Design review of an antibody Fv against Aquifex aeolicus aq_532

The target was the uncharacterized protein aq_532 from Aquifex aeolicus: SDYLLRAESLFSQLKDANAKEETPYLYGKVKGYYEAIKLYAVEYKEDRIKTLFTLMSKNTKKAVRGAYTEREPLTELITFEPRVYFEEYCDGIMDECFYEKHYEKEKFIELVDYFSLKRRVEFLRNHEGKYCAPFDFGMAEALFNAVSLELMQEKPDEKVLIALREKLEPILVMAEEKLRYAMKKELPCYRNRLSEHIGYWKP

The starting Fv, numbered sequentially along each chain, was: VH: QVTLKESGPTLVKPTQTLTLTCTFSGFSLSTFGMGVAWIRQPPGKALEWLAHIYWDDEEDYYPALENRLTITKDTSKNQVVLTMTNMDPVDTATYYCARIEGYYDSSGPFDYWGQGTLVTVSS VL: EIVLTQSPDFQSVTPKEKVTITCRASQSIGTYIHWYQQKPDQYPKLLIKYASESISGVPSRFSGSGSGTDFTLTINSLEAEDAATYYCQQSYSWPYTFGQGTKVEIK

Here is the predicted structure of the unmutated complex.
């Protein structure tokens, strides 16, 4: 379909605004959504592509506006919250009942190690990942959002989940390494973490 | 099935504030990607986009008019309200509300329009 | 702000003949152009989205083409009911803008 052509228009807007330099977190997020769309295009999942493209377009608009106003907000984090249920097992001989905790879609959660991914992305988000590893963090966050959206489907696609995880892992590792280095060396991106909360602005 | 209708005063005096309401059915602004825009057309002239608001509360305004415009929504009533302050005779136009179908792309076209309401600004 | 310039401003055309309307953008806008038909005293109706994508319920005689800065709306065989003013509109960047319109009459 025409998704690649439309994406080229969005990247032209980003280039015109110098978003790669001015809003690297949002630029990375747009790139991450684009990578997810390409994976879905191979599998021809039009509904998934439409949702991801809307998010891509919205983040492009925020990146362009942010480059102009010199502000770069954190944008959406989409998390899958599986229902929890308990399976009761009672042993009449021991006169005792045991409960085993289960999650909906447990097979798919385990396939991508979802809770670990969630903790790692949230850690970056809460500890200056936007400043210390903006491009990699943005890209990882978008790919994580794609994983969450797939898990939310009635019947998640295992091939897509594996492909998303495979693309996400090295990017997430790079973001984590950059943040760890910044923390160890007390780089300005980490040491100046209050700038975002005070309303960073330029004269 | 999808319908939009504009309501509000048809005659406004200079300096007064115009409030227009768009009431729609067949879709909801709680639906991912949906938006509603206001567009006006002075008599005999081209169409002019004024403002829009999306399902996620993001709103944008025509820059030259942004200090005069406010767009708000009430999702439970399927309504979008445009307020325009300090009306002037040059603001005489037919005002339309229209749906933005942004599920595929938030920069989508205006796919359904209301019938429009003529607002005349005259002393 | 992106200026859209339509050509011609006015056409008087014999029924069943081909009508061509052009829209030129002041900068590249990819395929983010949409076409509308507005009959006298009526609200606009969407004809073509994203330069060339068809709209359900719009007669197949309407087609669009182009990318970048030059776009064309074509009516292959003009019908009497097609007498209207046609507008192009860009949604590439804010603020969204419309062309000045092209009026088509039946000769």
């Amino acid at each position: 379909s025409d998704y690649l052509l439309r994406a080229e228009s969005l990247f032209s807007q980003l280039k015109d605004a110098n978003a790669k330099e001015e809003t690297p977190y949002l630029y990375g997020k747009v790139k991450g959504y684009y990578e997810a769309i390409k994976l879905y295009a191979v599998e021809y999942k039009e509904d998934r592509i439409k949702t991801l493209f809307t998010l891509m377009s919205k983040n492009t608009k925020k990146a362009v506006r942010g480059a102009y106003t010199e502000r770069e907000p954190l944008t959406e984090l989409i998390t899958f919250e599986p229902r929890v249920y308990f399976e009761e097992y009672c042993d009449g001989i021991m006169d005792e009942c045991f409960y085993e905790k289960h999650y909906e879609k447990e097979k798919f959660i385990e396939l991508v190690d979802y809770f670990s991914l969630k903790r790692r992305v949230e850690f970056l988000r809460n500890h200056e990942g936007k400043y210390c590893a903006p491009f990699d963090f943005g890209m990882a966050e978008a790919l994580f959002n794609a994983v969450s959206l797939e898990l939310m489907q009635e019947k998640p696609d295992e091939k897509v989940l594996i492909a998303l995880r495979e693309k996400l892992e090295p990017i997430l590792v790079m973001a984590e390494e950059k943040l760890r280095y910044a923390m160890k060396k007390e780089l300005p991106c980490y040491r100046n973490r209050l700038s975002e909360h005070i309303g960073y602005w330029k004269p | 099935q999808v319908t939009l209708k504009e309501s509000g005063p048809t005659l406004v005096k200079p300096t007064q504030t115009l409030t227009l309401t768009c009431t729609f059915s067949g879709f909801s602004l709680s639906t991912f990607g949906m938006g509603v825009a206001w567009i006006r057309q002075p008599p005999g002239k081209a169409l002019e986009w004024l403002a829009h608001i999306y399902w996620d509360d993001e709103e944008d305004y025509y820059p030259a008019l942004e200090n005069r415009l406010t767009i708000t929504k009430d999702t439970s009533k399927n309504q979008v309200v445009l307020t325009m302050t300090n009306m002037d005779p040059v603001d005489t136009a037919t005002y339309y509300c229209a749906r933005i179908e942004g599920y595929y792309d938030s920069s989508g076209p205006f796919d359904y329009w209301g019938q429009g309401t003529l607002v005349t600004v005259s002393s | 702000e992106i200026v859209l310039t339509q050509s011609p401003d006015f056409q008087s055309v014999t029924p069943k003949e081909k009508v061509t309307i052009t829209c030129r953008a002041s900068q590249s806008i990819g395929t983010y152009i949409h076409w509308y038909q507005q009959k006298p005293d009526q609200y606009p109706k969407l004809l073509i989205k994203y330069a060339s994508e068809s709209i359900s319920g719009v007669p197949s005689r309407f087609s669009g083409s182009g990318s970048g800065t030059d776009f064309t709306l074509t009516i292959n065989s003009l019908e009497a009911e097609d007498a209207a003013t046609y507008y192009c509109q860009q949604s590439y960047s804010w603020p969204y803008t419309f062309g000045q319109g092209t009026k088509v009459e039946i000769k």

All structures and binding outcomes here are predictions from a modeled interface, not measurements.

The first mutant carried heavy-chain E58R in CDR-H2 and, per the model, probably recognized the target just as poorly as the starting design. Neither settled into a reliable position on the target, so there were no contacts from which to judge the charge reversal. The starting design remained the template, the best design so far and the basis for the next mutant.

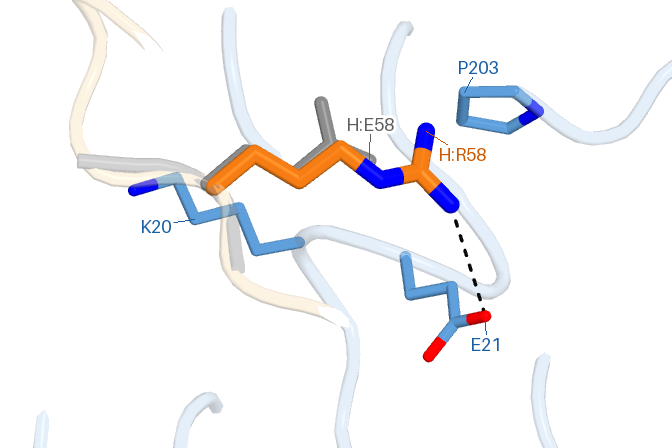
Heavy-chain E58R with the old binder laid onto the new pose, showing the old side chain in gray, the new one in orange and target K20, E21 and P203 in blue. Only one of the repeated predictions is pictured each time, with dashes for its possible hydrogen bonds; only those that persist from model to model count as bonds in the text.

For predicted binding, heavy-chain E58D was highly beneficial. The Fv now took a definite position against a helical surface, where the aspartate lay against target K58 and K62 and formed salt bridges with target K58 and R65. An acid suits this basic patch, but glutamate carries the same charge, so the shorter, less flexible side chain presumably made the difference. This mutant became the template.

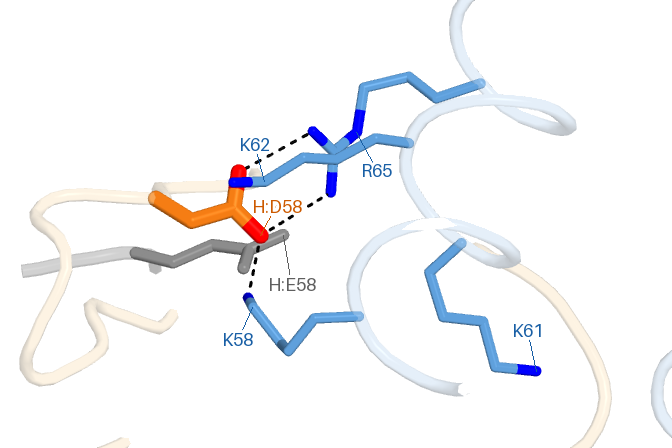
Heavy-chain E58D with target K58, K61, K62 and R65.

With heavy-chain D58E and Y103W, predicted binding went down sharply, and the Fv could no longer be placed reliably. In the template, heavy-chain Y103 in CDR-H3 had rested against target K50 and T51 and hydrogen-bonded to T51 and the D47 backbone. Tryptophan is bulkier and lacks the hydroxyl, but restoring the starting glutamate could have explained the loss by itself. Neither replacement was kept.

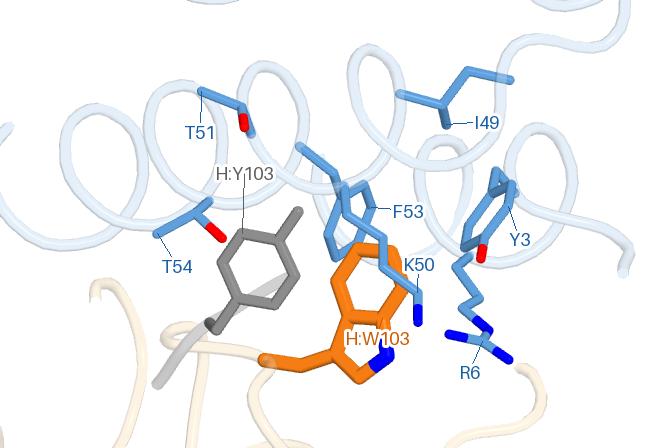
Heavy-chain Y103W with target Y3, R6, I49, K50, T51, F53 and T54.

Heavy-chain H52D and E66K together were predicted to impair binding. In CDR-H2, H52 had made no lasting contact and D52 only grazed target K61, while framework position 66 had no steady partner in either form. Heavy-chain D60 gained a salt bridge with target K61, but CDR-H3 lost hydrogen bonds from Y103, Y104 and S107 to target D47, T54 and K61, respectively. That loosening may have outweighed the new bridge, and the template was unchanged.

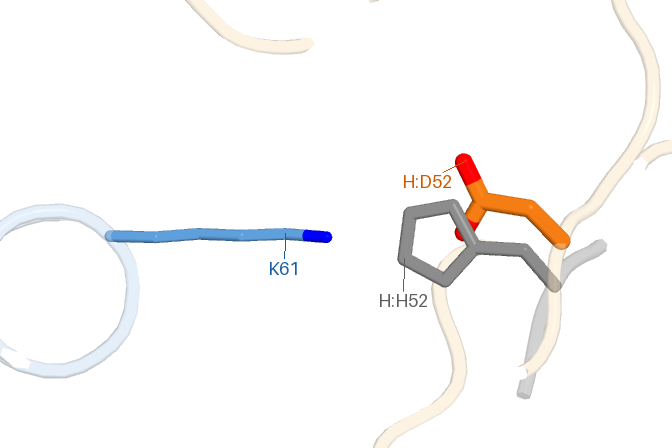
Heavy-chain H52D with target K61.

Per the model, heavy-chain F32Q in CDR-H1 probably impaired recognition severely, leaving no trustworthy complex. The phenylalanine had covered target T51, T54 and L55, whose methyl groups offer a small nonpolar patch. A flexible, polar glutamine was likely a poor substitute for the ring, and F32 was retained.

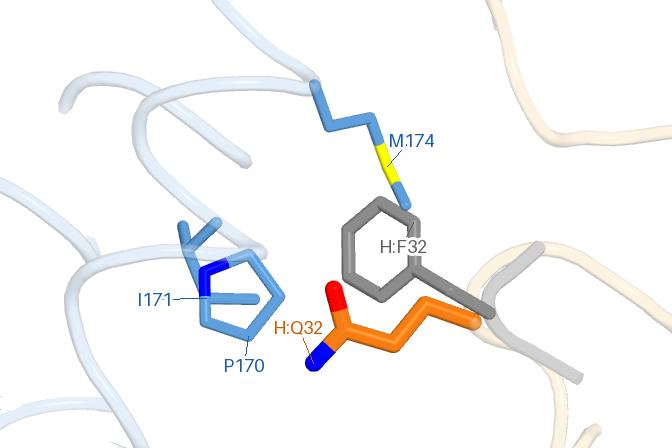
Heavy-chain F32Q with target P170, I171 and M174, the old binder laid onto the new pose.

As far as modeled binding went, light-chain Y50Q in CDR-L2 was highly detrimental. The tyrosine had lain against target R6, and without it no dependable pose emerged. An aromatic face gives arginine a broad surface to rest on, which glutamine probably could not match. The replacement was dropped.

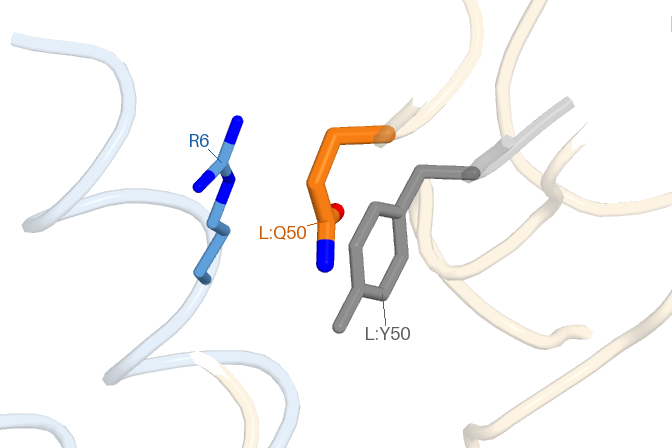
Light-chain Y50Q with target R6.

With light-chain S93T in CDR-L3, predicted binding stayed about where it was. Serine had brushed target K61 and threonine brushed target V64, while heavy-chain S106 lost a hydrogen bond to the backbone of target K58. Position 93 seemed too peripheral for an added methyl group to matter, and the template stood.

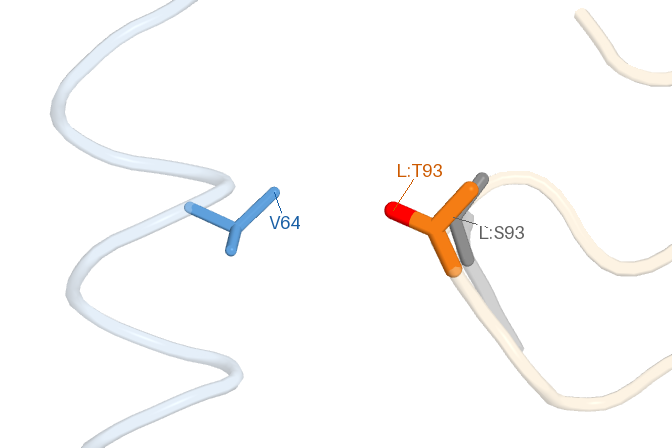
Light-chain S93T with target V64.

Heavy-chain E66K on its own was predicted to improve binding. Neither residue at this framework position engaged the target steadily, although heavy-chain Y54 gained a hydrogen bond to target K61. The benefit was presumably indirect, and the contacts did not show how it arose. The result also pointed to heavy-chain H52D as the liability in the earlier pairing. E66K entered the template.

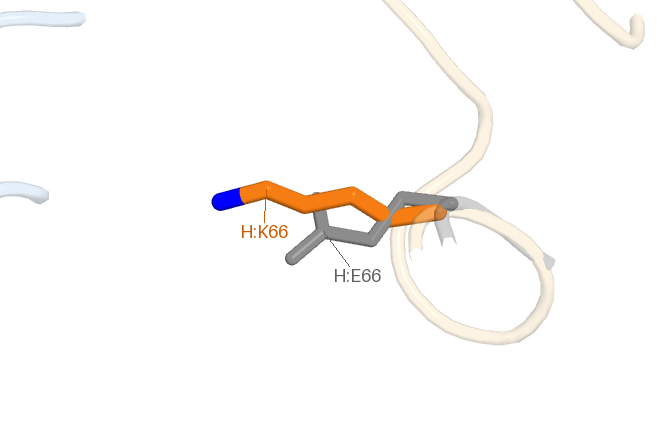
Heavy-chain E66K, with no target residue near enough to be drawn.

Per the model, heavy-chain M34V with H52D probably impaired recognition severely, and the Fv lost its defined position. M34 in CDR-H1 had held no steady contact and H52 had only skimmed target K61, so direct contacts did not explain a loss this large. The pair may have disturbed the support beneath the binding loops. The mutant was set aside.

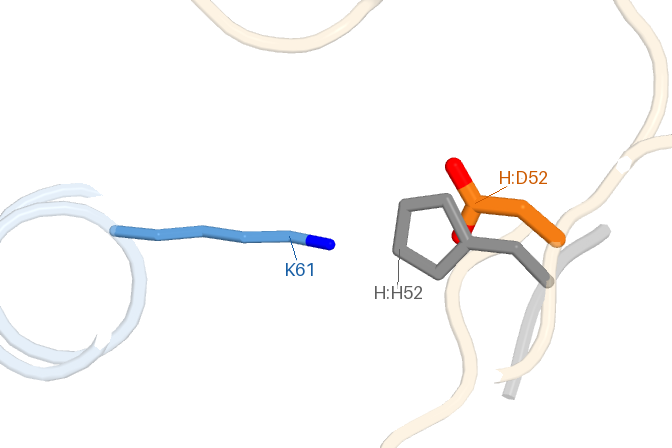
Heavy-chain H52D with target K61.

For predicted binding, heavy-chain H52D with S106T was beneficial. D52 made no persistent contact. In CDR-H3, T106 kept the serine's backbone and side-chain hydrogen bonds to target S57 and its contact with target K58, gave up a bond to the K58 backbone and added packing against target T54. Since H52D had fared badly in both mutants containing S106, the change at 106 may have helped accommodate it, but S106T was not tested alone. Both replacements were carried forward.

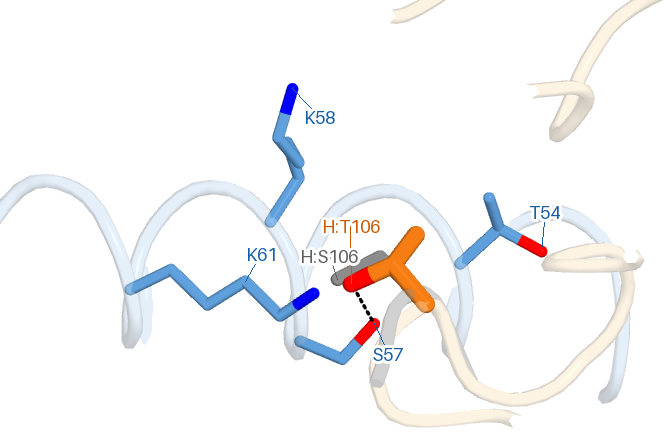
Heavy-chain S106T with target T54, S57, K58 and K61.

With light-chain S28R and S93Y, modeled binding was about unchanged. Neither serine had a steady contact in the template, whereas R28 in CDR-L1 formed a salt bridge with target D16 and Y93 leaned on target V64. Heavy-chain D52 also paired with target K61. However, light-chain Y50 came away from target R6, and the light-chain Y92 backbone lost its hydrogen bond to target Q13. Gains and losses apparently canceled, and neither replacement was adopted.

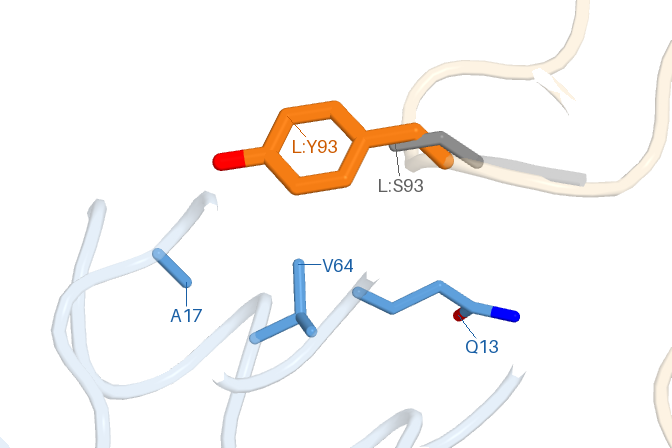
Light-chain S93Y with target Q13, A17 and V64.

Heavy-chain F32N and D105F were predicted to impair binding greatly, and no credible pose remained. The first replacement put an amide where a ring had covered target T51, T54 and L55. The second removed a CDR-H3 acid that had formed a salt bridge with target R6 and sat against target F53. The earlier glutamine at position 32 suggested that losing the ring could suffice, so the cost of D105F remained unknown. Both were discarded.

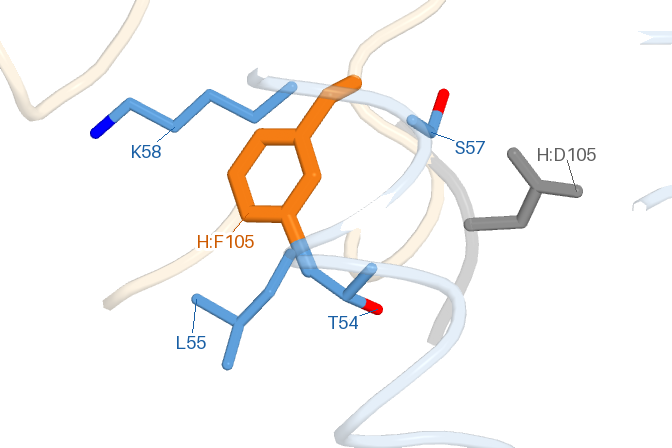
Heavy-chain D105F with target T54, L55, S57 and K58, the old binder laid onto the new pose.

Per the model, heavy-chain M34V with S107Q probably left recognition much as it was. Position 34 still had no steady contact. Where S107 had only grazed target K61, the longer glutamine hydrogen-bonded to target Q13 and the S57 backbone. Heavy-chain D52 gained a salt bridge with target K61, heavy-chain Y104 met target Y3, and light-chain Q27 bonded to target D16. Perhaps offsetting these gains, heavy-chain Y54 and Y103 lost hydrogen bonds to target K61 and T51, respectively, and heavy-chain W55 left target T54. The template stayed the same.

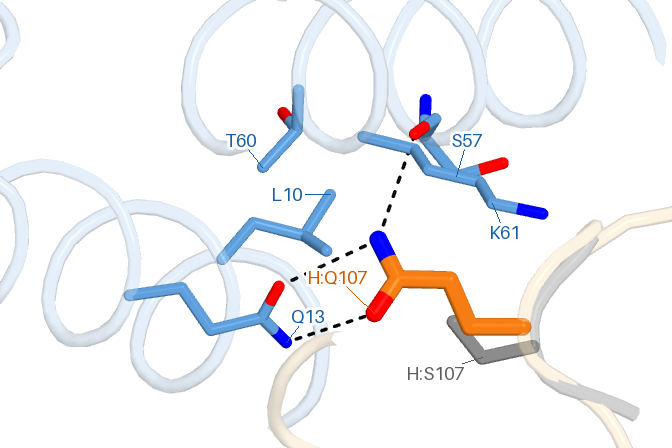
Heavy-chain S107Q with target L10, Q13, S57, T60 and K61.

As far as predicted binding went, the combination of heavy-chain M34V, T106A and S107Q was beneficial. Alanine gave up the threonine's side-chain hydrogen bond to target S57 but kept the backbone one and nestled against target S57 and K58. Q107 again bonded to target Q13 and the S57 backbone and now also lay along target K61, while V34 had no lasting contact.

Elsewhere, heavy-chain D52 and Y104 again engaged target K61 and Y3, and light-chain Y92 bonded to the backbone of target S12. Hydrogen bonds from heavy-chain Y103 to target T51 and from light-chain Y96 to target K61 were lost. Only T106A separated this mutant from the previous one, so it accounted for the gain in this background, perhaps because a smaller side chain let the loop sit more snugly on the helix. All three replacements joined the template.

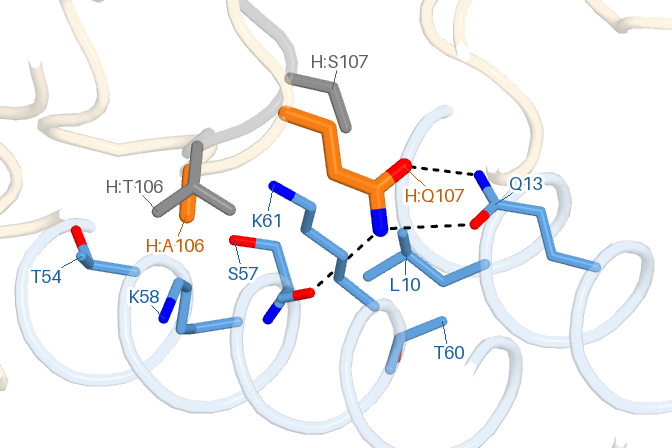
Heavy-chain T106A and S107Q with target L10, Q13, T54, S57, K58, T60 and K61.

With heavy-chain A106S and light-chain Y96F, predicted binding fell steeply. Serine added hydrogen bonds to target S57 and the K58 backbone but no longer packed against S57. In CDR-L3, F96 only skimmed target K61, against which the tyrosine had rested. Heavy-chain Q107 lost its hold on target K61 and the S57 backbone, and heavy-chain Y104 left target Y3. The new bonds apparently did not repay the looser fit around them, although the two replacements could not be judged separately. Neither was kept.

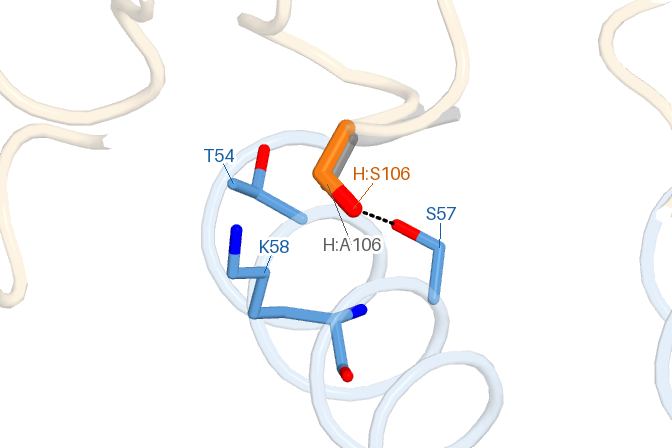
Heavy-chain A106S with target T54, S57 and K58.

Heavy-chain A106S and Q107M with light-chain T31N were predicted to impair binding. Serine again added hydrogen bonds, here to target S57 and the T54 backbone. Methionine lay against target Q13 and K61 but lacked the amide that had bonded to Q13 and the S57 backbone. Light-chain position 31 in CDR-L1 merely brushed target S9 in either form. The heavy-chain replacements were thus the likelier causes, though neither was isolated, and the template was retained.

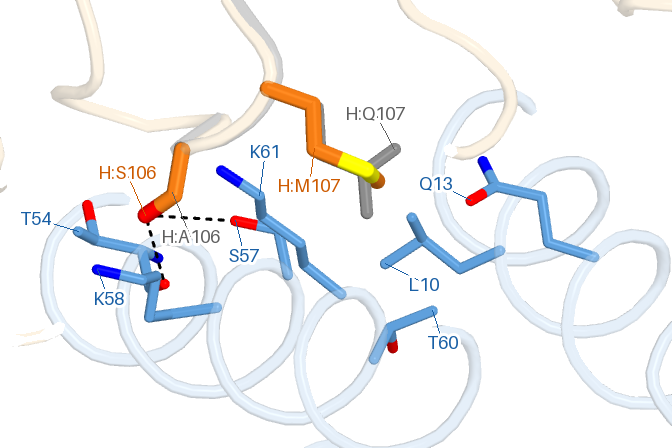
Heavy-chain A106S and Q107M with target L10, Q13, T54, S57, K58, T60 and K61.

Per the model, heavy-chain D52E with D58Y probably impaired recognition severely. E52 preserved the salt bridge with target K61. Y58 spread across target K58, K61 and K62 but could not replace the aspartate's bridges to K58 and R65, and heavy-chain K66 came close to the similarly charged target R65. Heavy-chain Y54 traded its hydrogen bond to target K61 for packing, heavy-chain W55 left target K58, and heavy-chain Y103 lost its bond to the target D47 backbone, although heavy-chain D105 gained one to target S57. Removing an acid from the basic patch was the most plausible cause, but a contribution from D52E could not be excluded. The mutant was not adopted.

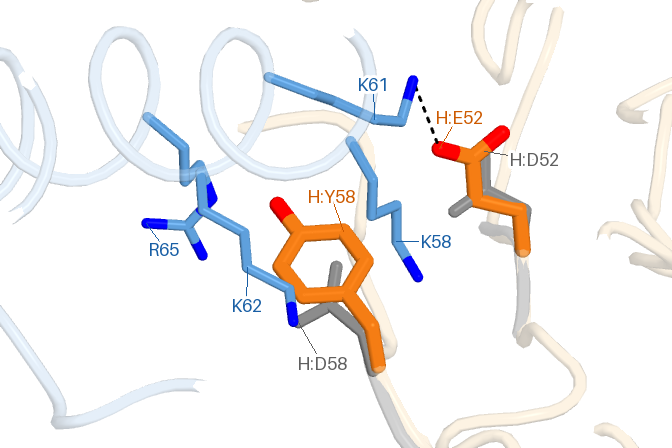
Heavy-chain D58Y and D52E with target K58, K61, K62 and R65.

The best design carried heavy-chain M34V, H52D, E58D, E66K, S106A and S107Q with an unchanged light chain, and was predicted to bind far better than the starting Fv: VH: QVTLKESGPTLVKPTQTLTLTCTFSGFSLSTFGVGVAWIRQPPGKALEWLADIYWDDDEDYYPALKNRLTITKDTSKNQVVLTMTNMDPVDTATYYCARIEGYYDAQGPFDYWGQGTLVTVSS VL: EIVLTQSPDFQSVTPKEKVTITCRASQSIGTYIHWYQQKPDQYPKLLIKYASESISGVPSRFSGSGSGTDFTLTINSLEAEDAATYYCQQSYSWPYTFGQGTKVEIK

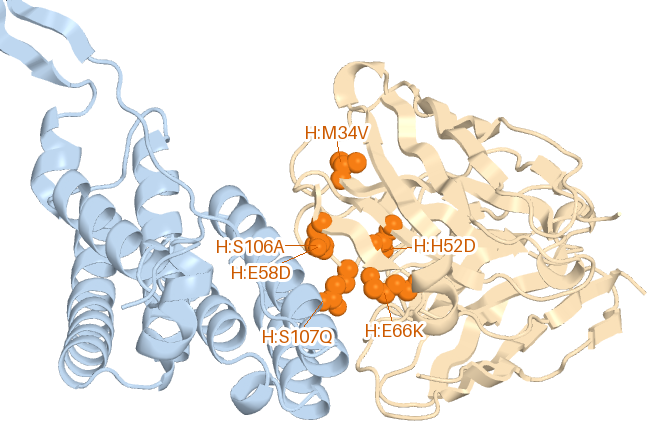
The whole final complex, with the target in pale blue, the binder in pale orange and side chains that differ from the start as orange spheres.

The predictions favored an acidic CDR-H2 facing target K58, K61, K62 and R65. Aspartate at heavy-chain 58 was the clearest preference, with heavy-chain D52, D56 and D60 supplying further salt bridges, although D52 fared well only once S106 had been replaced. They also favored aromatic rings at heavy-chain 32, over target T51, T54 and L55, and at light-chain 50, against target R6. In CDR-H3, the preferred combination was a small alanine at 106 beside a hydrogen-bonding glutamine at 107, while Y103, Y104 and D105 held the area around target R6, K50 and F53. Lysine at heavy-chain 66 helped without a steady contact. Heavy-chain Y54 and W55 and light-chain Y92 and W94 added aromatic packing but were never varied.

The predictions argued against glutamate, arginine and probably tyrosine at heavy-chain 58, and against amides in place of the rings at heavy-chain 32 and light-chain 50. Serine at heavy-chain 106, methionine at heavy-chain 107 and phenylalanine at light-chain 96 were suspect, though only on the evidence of combined replacements. Added hydrogen bonds or peripheral salt bridges did not by themselves ensure better predicted binding, especially when established contacts loosened elsewhere.